# Designing a nanobody against a Flavobacteriaceae DUF6966 protein

The site on this DUF6966 domain-containing protein from Flavobacteriaceae posed a problem of mixed chemistry. Acidic and basic side chains sat close together on its helices, beside greasy patches and exposed backbone. A binder had to cover the nonpolar surface while giving partners to the polar groups it shielded from water. All structures and binding effects described here were computed, and none was measured.

Target sequence: MKQILQDILEILKTVGERQWIPVFENFILGMEISKSKELKKNIRMIYGGVGSFNDLVLYQNGQLCHKENTMLDELRRKLFKRITE

Starting nanobody (VHH): QVQLQESGGGLVQAGGSLRLSCKASGILAQINRVTWYRQAPGKERELVALIKRGGKTATVDSVKGRFTISRDNVQNTVYLEMNNLKPEDTAVYYCNANDFKKGEAYWGQGTQVTVSS

Co-folded model of the target and the binder:
């Protein structure tokens, strides 16, 4: 789970997605100080509807990212599986 | 479980138009992301356009203004309308659906688009 969160954070930093960077920084810190169940609950809450993490599409310089969106879609799927195991 | 079937490909002359369809066997409105990809011979699969659950769309710069993605939740179908087709648009086009809350992705088998000069 930690590696998935770190991989997501690296993508967000690479494209400059400033709104979601601190959210994932806090999840990574929570791996060290929170019980696994509480952290998974907090992560699950970002998988909502419109405007949530599920709705995020990555742009760089106004252009739709190619590789980063494909990579993020895979990591988003993997993360949800880990928090519902 | 969602099954995807692409259709509408074929042979078209440069400057022509095609509309691809991606029909889903499940409820498309519950799917977070539907994406059209294409793969030309000897090249990696590339993202072309996507449509979000809320209906907002995005397209890559190489097809912006020529390709339009849309969806019909009643018919459970996503469309890719392709105009001013060029020989470099020749590829197998794949429909991809992501359900992030199930951790699942679904792929169609692809439809061939061939643009002759």
């Amino acid at each position: 789970m930690k590696q998935i969160l770190q991989d997501i954070l690296e993508i967000l930093k690479t494209v400059g997605e400033r709104q979601w960077i601190p959210v994932f920084e806090n999840f990574i810190l929570g791996m060290e100080i929170s019980k696994s169940k509480e952290l998974k609950k907090n992560i699950r809450m970002i998988y909502g509807g419109v405007g949530s993490f599920n709705d995020l599409v990555l742009y760089q310089n106004g252009q739709l990212c190619h590789k980063e969106n494909t990579m993020l879609d895979e990591l988003r799927r993997k993360l949800f599986k880990r928090i519902t195991e | 479980q969602v099954q995807l079937q692409e259709s509408g490909g074929g042979l078209v002359q440069a400057g022509g138009s095609l509309r691809l369809s991606c029909k889903a066997s499940g409820i498309l409105a519950q799917i977070n992301r539907v994406t059209w990809y294409r793969q030309a011979p000897g090249k990696e699969r590339e993202l072309v356009a996507l449509i979000k659950r809320g209906g907002k769309t995005a397209t890559v710069d190489s097809v912006k203004g020529r390709f339009t993605i849309s969806r019909d939740n009643v018919q459970n179908t996503v469309y890719l309308e392709m105009n001013n087709l060029k020989p470099e648009d020749t590829a197998v086009y794949y429909c991809n659906a992501n359900d992030f809350k199930k951790g699942e992705a679904y792929w169609g088998q692809g439809t061939q688009v061939t643009v002759s000069s």

Numbering runs sequentially along each chain and follows no antibody scheme. Each step was made on the working design, the best so far, and compared with it. All replacements were in the binder.

## Step 1: N32->T

N32, in CDR1, only grazed target N54. With threonine there, the model found binding about as likely as before. T32 had no steady target contact, although binder N98 gained a hydrogen bond to target D73. The original touch probably contributed little, and the replacement was not kept.

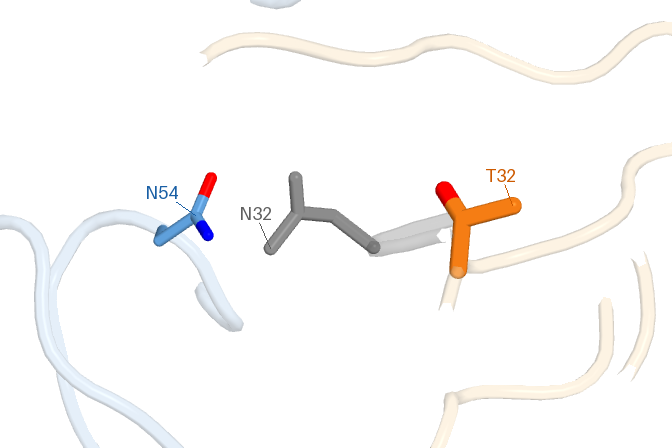
N32->T beside target N54, with the old side chain gray, the new one orange and target residues blue. Only one of the repeated predictions is pictured each time, with dashes for its possible hydrogen bonds; the text counts only contacts that most of the models share.

## Step 2: G54->P

The binder's G54, in CDR2, had no steady contact with the target. Proline left the predicted chance of binding essentially unchanged. It brushed target V50, and binder E44 formed a salt bridge with target K67. The loop apparently tolerated the rigid ring without profiting from it, and glycine stayed.

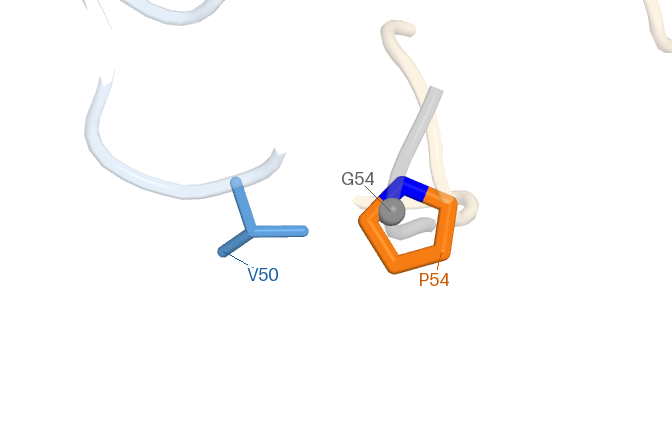
G54->P with target V50.

## Step 3: R33->N + T57->F

R33, in CDR1, hydrogen-bonded to the backbone of target L56 and formed a salt bridge with target D73, while lying near the like-charged target R76. Binder T57, in CDR2, had no steady contact. By the model, this variant was about equally likely to bind, but in a different pose. N33 hydrogen-bonded to and rested against target N26, and F57 grazed target I33. The tie therefore did not show that R33 was dispensable in the original pose. Neither replacement was kept.

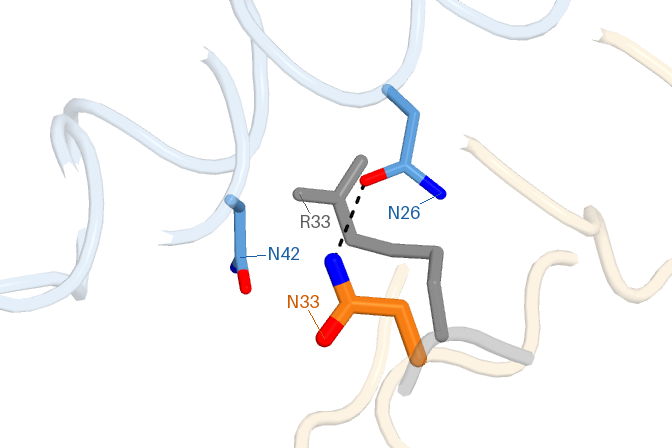
R33->N with target N26 and N42, the old binder superimposed on the new pose.

## Step 4: T59->I

T59, in CDR2, made glancing contact with target L64. Isoleucine made no real difference to the modelled likelihood of binding. It touched L64 just as lightly, so the greasier side chain seemingly found little to bury. Threonine remained.

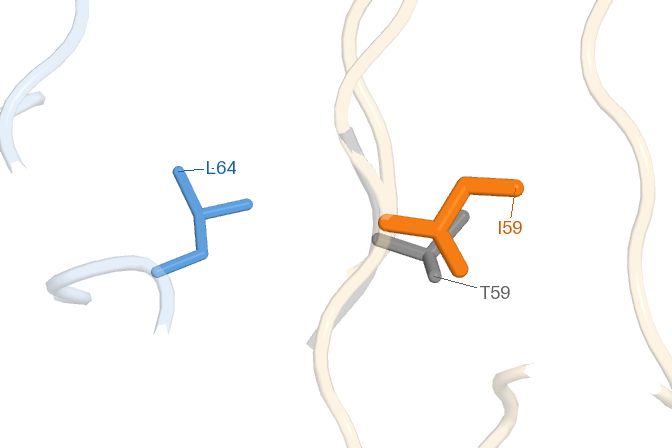
T59->I near target L64.

## Step 5: A58->V + E104->N

A58, in CDR2, sat against target L64, while E104, in CDR3, skimmed target R77. The model judged the variant far less likely to bind and could not place it reliably. Valine may have crowded a snug contact, or losing a negative charge near R77 may have mattered. The effects could not be separated, and both replacements were dropped.

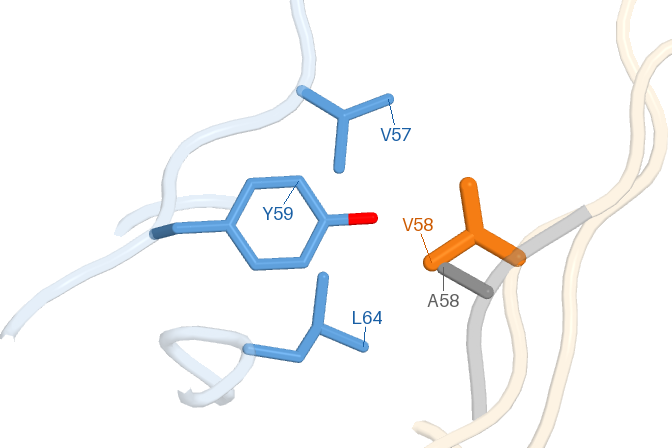
A58->V with target V57, Y59 and L64.

## Step 6: L50->I

L50, in CDR2, lay against target V57. Binding was predicted to be about as likely with isoleucine. I50 preserved the contact, and binder N98 settled against target D73. Either aliphatic shape seemed to suit this patch, and leucine stayed.

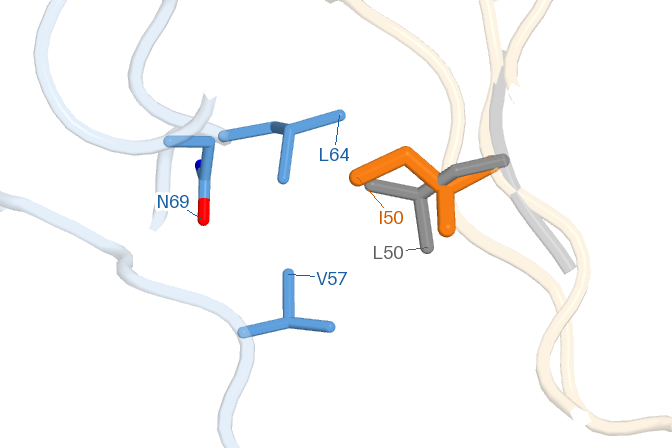
L50->I with target V57, L64 and N69.

## Step 7: N32->H + K101->L

Binder N32 lightly touched target N54. K101, in CDR3, hydrogen-bonded to the backbone of target Y47 and leaned on target Y47 and F80. The pair left the model's expectation of binding roughly level. H32 still only grazed N54, and L101 retained just the F80 contact. This suggested that the lysine's hydrogen bond was not essential. Neither replacement was adopted.

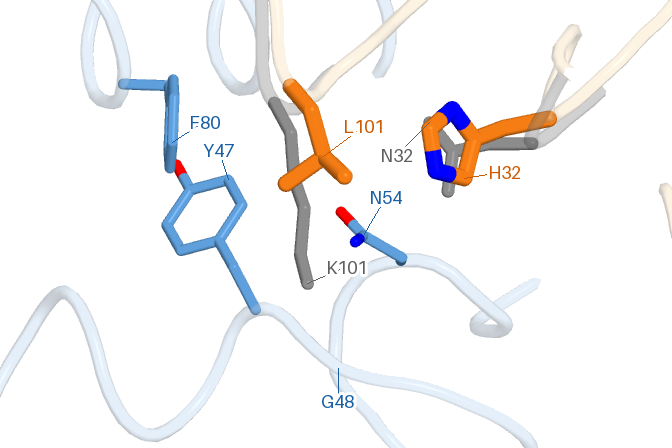
K101->L and N32->H with target Y47, G48, N54 and F80.

## Step 8: G54->V + F100->R

Binder G54 lacked a steady contact, whereas F100, in CDR3, nestled among target N54, D73, R76 and R77. Binding became much less likely by the model, and no dependable pose emerged. Exchanging a well-seated ring for a positive charge beside the target's arginines was the more plausible cause, though valine could also have strained CDR2. The pair was discarded.

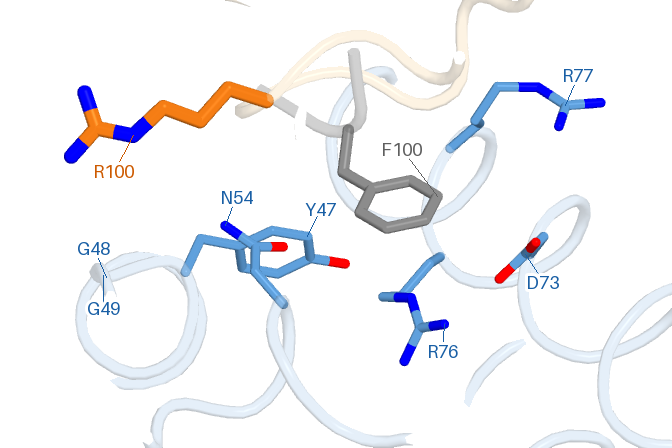
F100->R with target Y47, G48, G49, N54, D73, R76 and R77, the variant superimposed on the earlier design's pose.

## Step 9: L50->F + T59->V

Binder L50 rested on target V57, and binder T59 brushed target L64. The predicted chance of binding fell sharply, leaving the arrangement of the complex uncertain. Since isoleucine had been tolerated at each position, suspicion fell on the bulky ring at 50, though it was not tested alone. The working design stood.

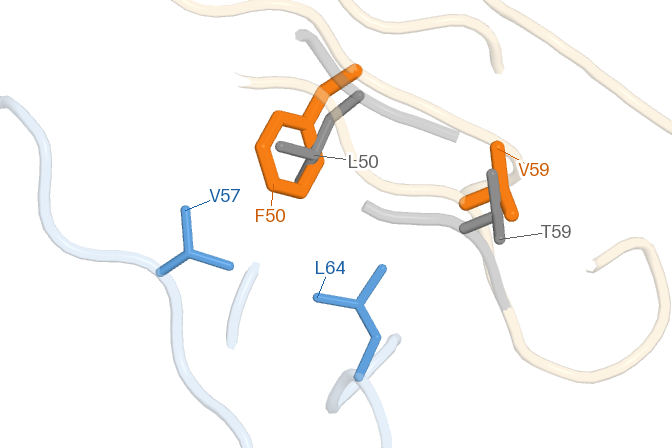
L50->F and T59->V with target V57 and L64.

## Step 10: N32->D

Binder N32 still had only its faint contact with target N54. Aspartate made the nanobody more likely to bind, by the model. D32 sat more firmly against N54, and binder R33 gained a hydrogen bond to that residue's backbone, while binder K101 lost its bond to the backbone of target Y47. Threonine had not helped here, nor had histidine as part of a pair, so the carboxylate may have been a better match for the target's amide and the positive charges nearby. D32 entered the working design.

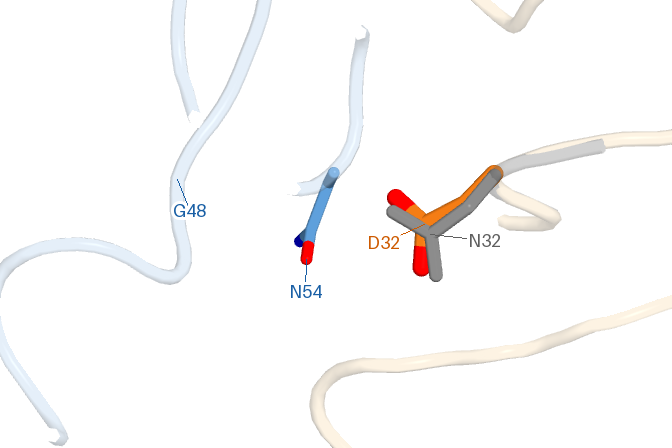
N32->D with target G48 and N54.

## Step 11: L50->I

With D32 in place, binder L50 still lay against target V57. Isoleucine again left binding about equally likely in the model. I50 reached target L64 as well as V57, but binder R33 lost its hydrogen bond to the backbone of target N54. The wider contact brought no evident net benefit, so leucine was retained.

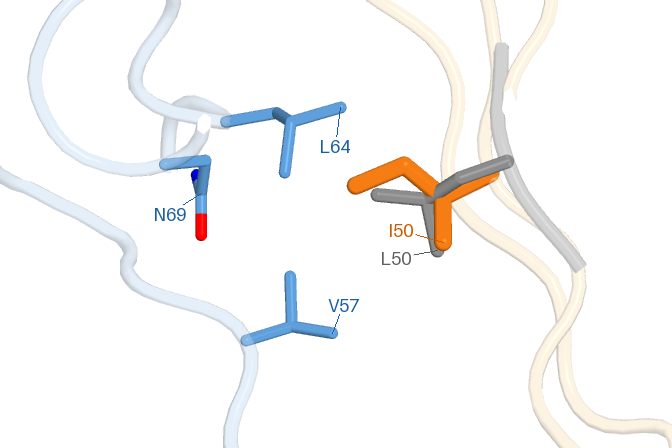
L50->I in the D32 design, with target V57, L64 and N69.

## Step 12: N98->L

N98, in CDR3, hydrogen-bonded to target R77. With leucine, the model rated binding far less likely and offered no trustworthy pose. Leucine is similar in size but cannot hydrogen-bond through its side chain, so it probably left charged target groups covered and unsatisfied. Asparagine stayed.

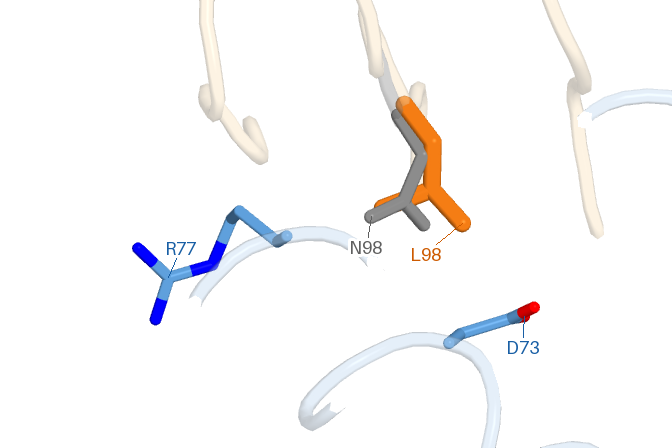
N98->L with target D73 and R77.

## Step 13: N98->R + A105->L

Both old residues met target R77 from CDR3, N98 through a hydrogen bond and A105 through close contact. This variant was much less likely to bind, according to the model, and its placement was unresolved. Arginine would have replaced a hydrogen-bond acceptor with a like charge, and leucine would have added nonpolar bulk. Either could have been responsible, and neither was kept.

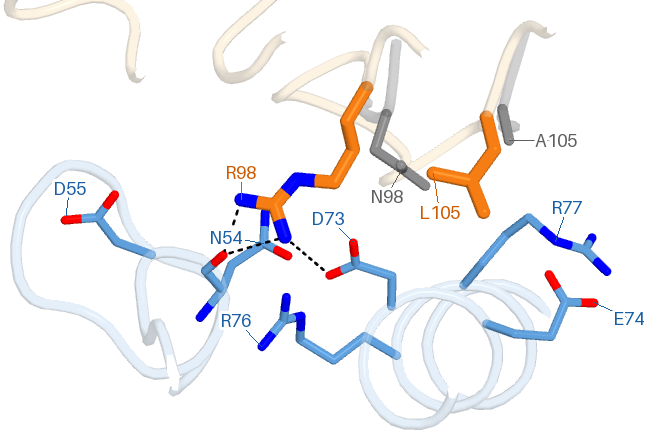
N98->R and A105->L with target N54, D55, D73, E74, R76 and R77.

## Step 14: K52->N + A105->D

K52, in CDR2, hydrogen-bonded to the backbone of target D55 and lay along target D55 and V57. Binder A105 sat against target R77. Together the replacements raised the predicted likelihood of binding. N52 hydrogen-bonded to both the backbone and side chain of D55, and D105 added a salt bridge while staying against R77. Binder K56 came to rest on target V57, and binder R33 lost its bond to the backbone of target N54. Both new side chains plausibly improved the polar fit, but neither was tested alone. Both were carried forward.

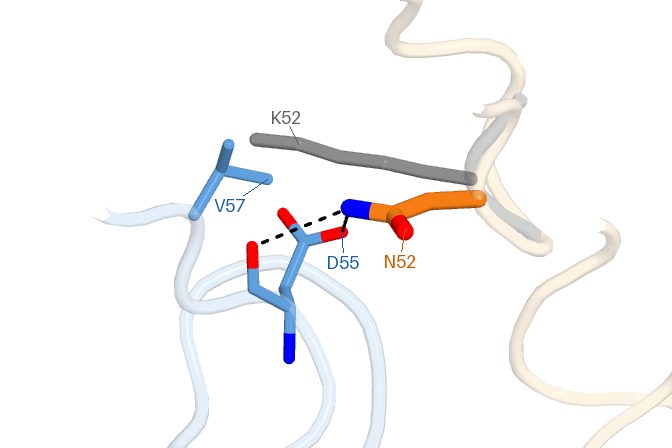
K52->N with target D55 and V57.

## Step 15: R33->G + D105->E

Binder R33 held the backbone of target L56 and paired with target D73, close to target R76. Binder D105 lay against target R77 in a salt bridge. The modelled prospect of binding dropped steeply, with no reliable pose. Glycine removed the arginine's side chain, whereas glutamate preserved the charge at 105 with a longer reach. The loss of R33 seemed the likelier cause, but this was not isolated. The pair was rejected.

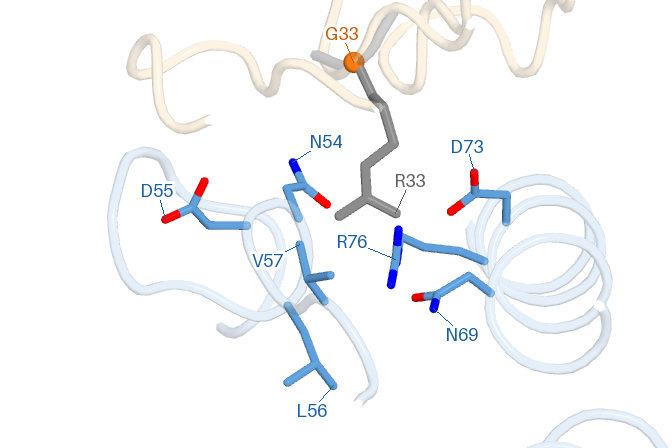
R33->G with target N54, D55, L56, V57, N69, D73 and R76, the variant superimposed on the earlier design's pose.

## Step 16: K101->N

By this point, binder K101 only skimmed target Y47, N54 and F80. The model found the asparagine variant more likely to bind. N101 hydrogen-bonded to target N54, and binder D32 now did so too. A short amide apparently served this spot better than a loosely held lysine or the leucine tried earlier in a pair. N101 joined the working design.

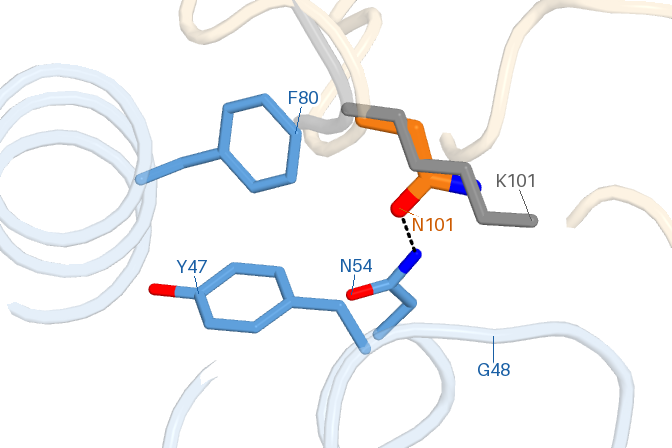
K101->N with target Y47, G48, N54 and F80.

## Step 17: L50->F + F100->G

Binder L50 contacted target V57, and binder F100 lay among target N54, D73, R76 and R77. By the model, the variant was far less likely to bind, and it could not be positioned with confidence. Glycine presumably left a gap where the ring had been, while phenylalanine may have overfilled position 50. Blame could not be divided, and both replacements were dropped.

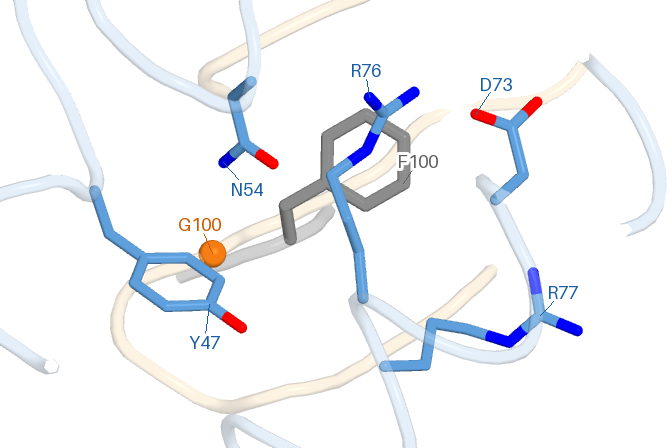
F100->G with target Y47, N54, D73, R76 and R77.

## The final design

The best design came from step 16 and carried N32->D + K52->N + K101->N + A105->D. The model considered it far more likely to bind than the starting nanobody and was confident in its interface.

Final sequence: QVQLQESGGGLVQAGGSLRLSCKASGILAQIDRVTWYRQAPGKERELVALINRGGKTATVDSVKGRFTISRDNVQNTVYLEMNNLKPEDTAVYYCNANDFNKGEDYWGQGTQVTVSS

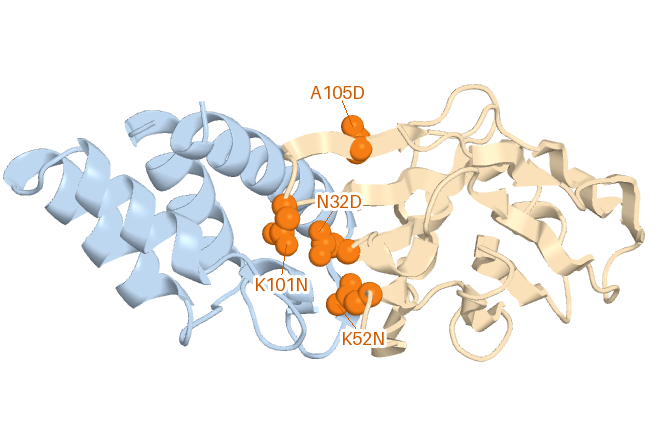
The final complex, with the target pale blue, the binder pale orange and side chains that differ from the start as orange spheres.

## What this target wants from a binder

The predictions favored short polar side chains with specific partners: binder D32 and N101 at target N54, binder N52 at target D55, and binder N98 and D105 at target R77. The benefits of D32 and N101 were isolated, while N52 and D105 helped as a pair.

They also favored keeping the binder's aromatic F100 among target N54, D73, R76 and R77, and binder R33 reaching target D73 and the L56 backbone. Target V57 suited leucine or isoleucine at binder position 50, and target L64 accommodated the small binder A58. Framework residues Y37, V60 and D61 met target T70, H66 and Q63 respectively, but were never varied.

The clearest thing to avoid was a nonpolar replacement for binder N98. Evidence from pairs also argued against arginine at binder positions 98 or 100, glycine at 33 or 100, and extra bulk at 50 or 58. Overall, the predictions favored preserving the snug nonpolar contacts and matching the polar groups around them.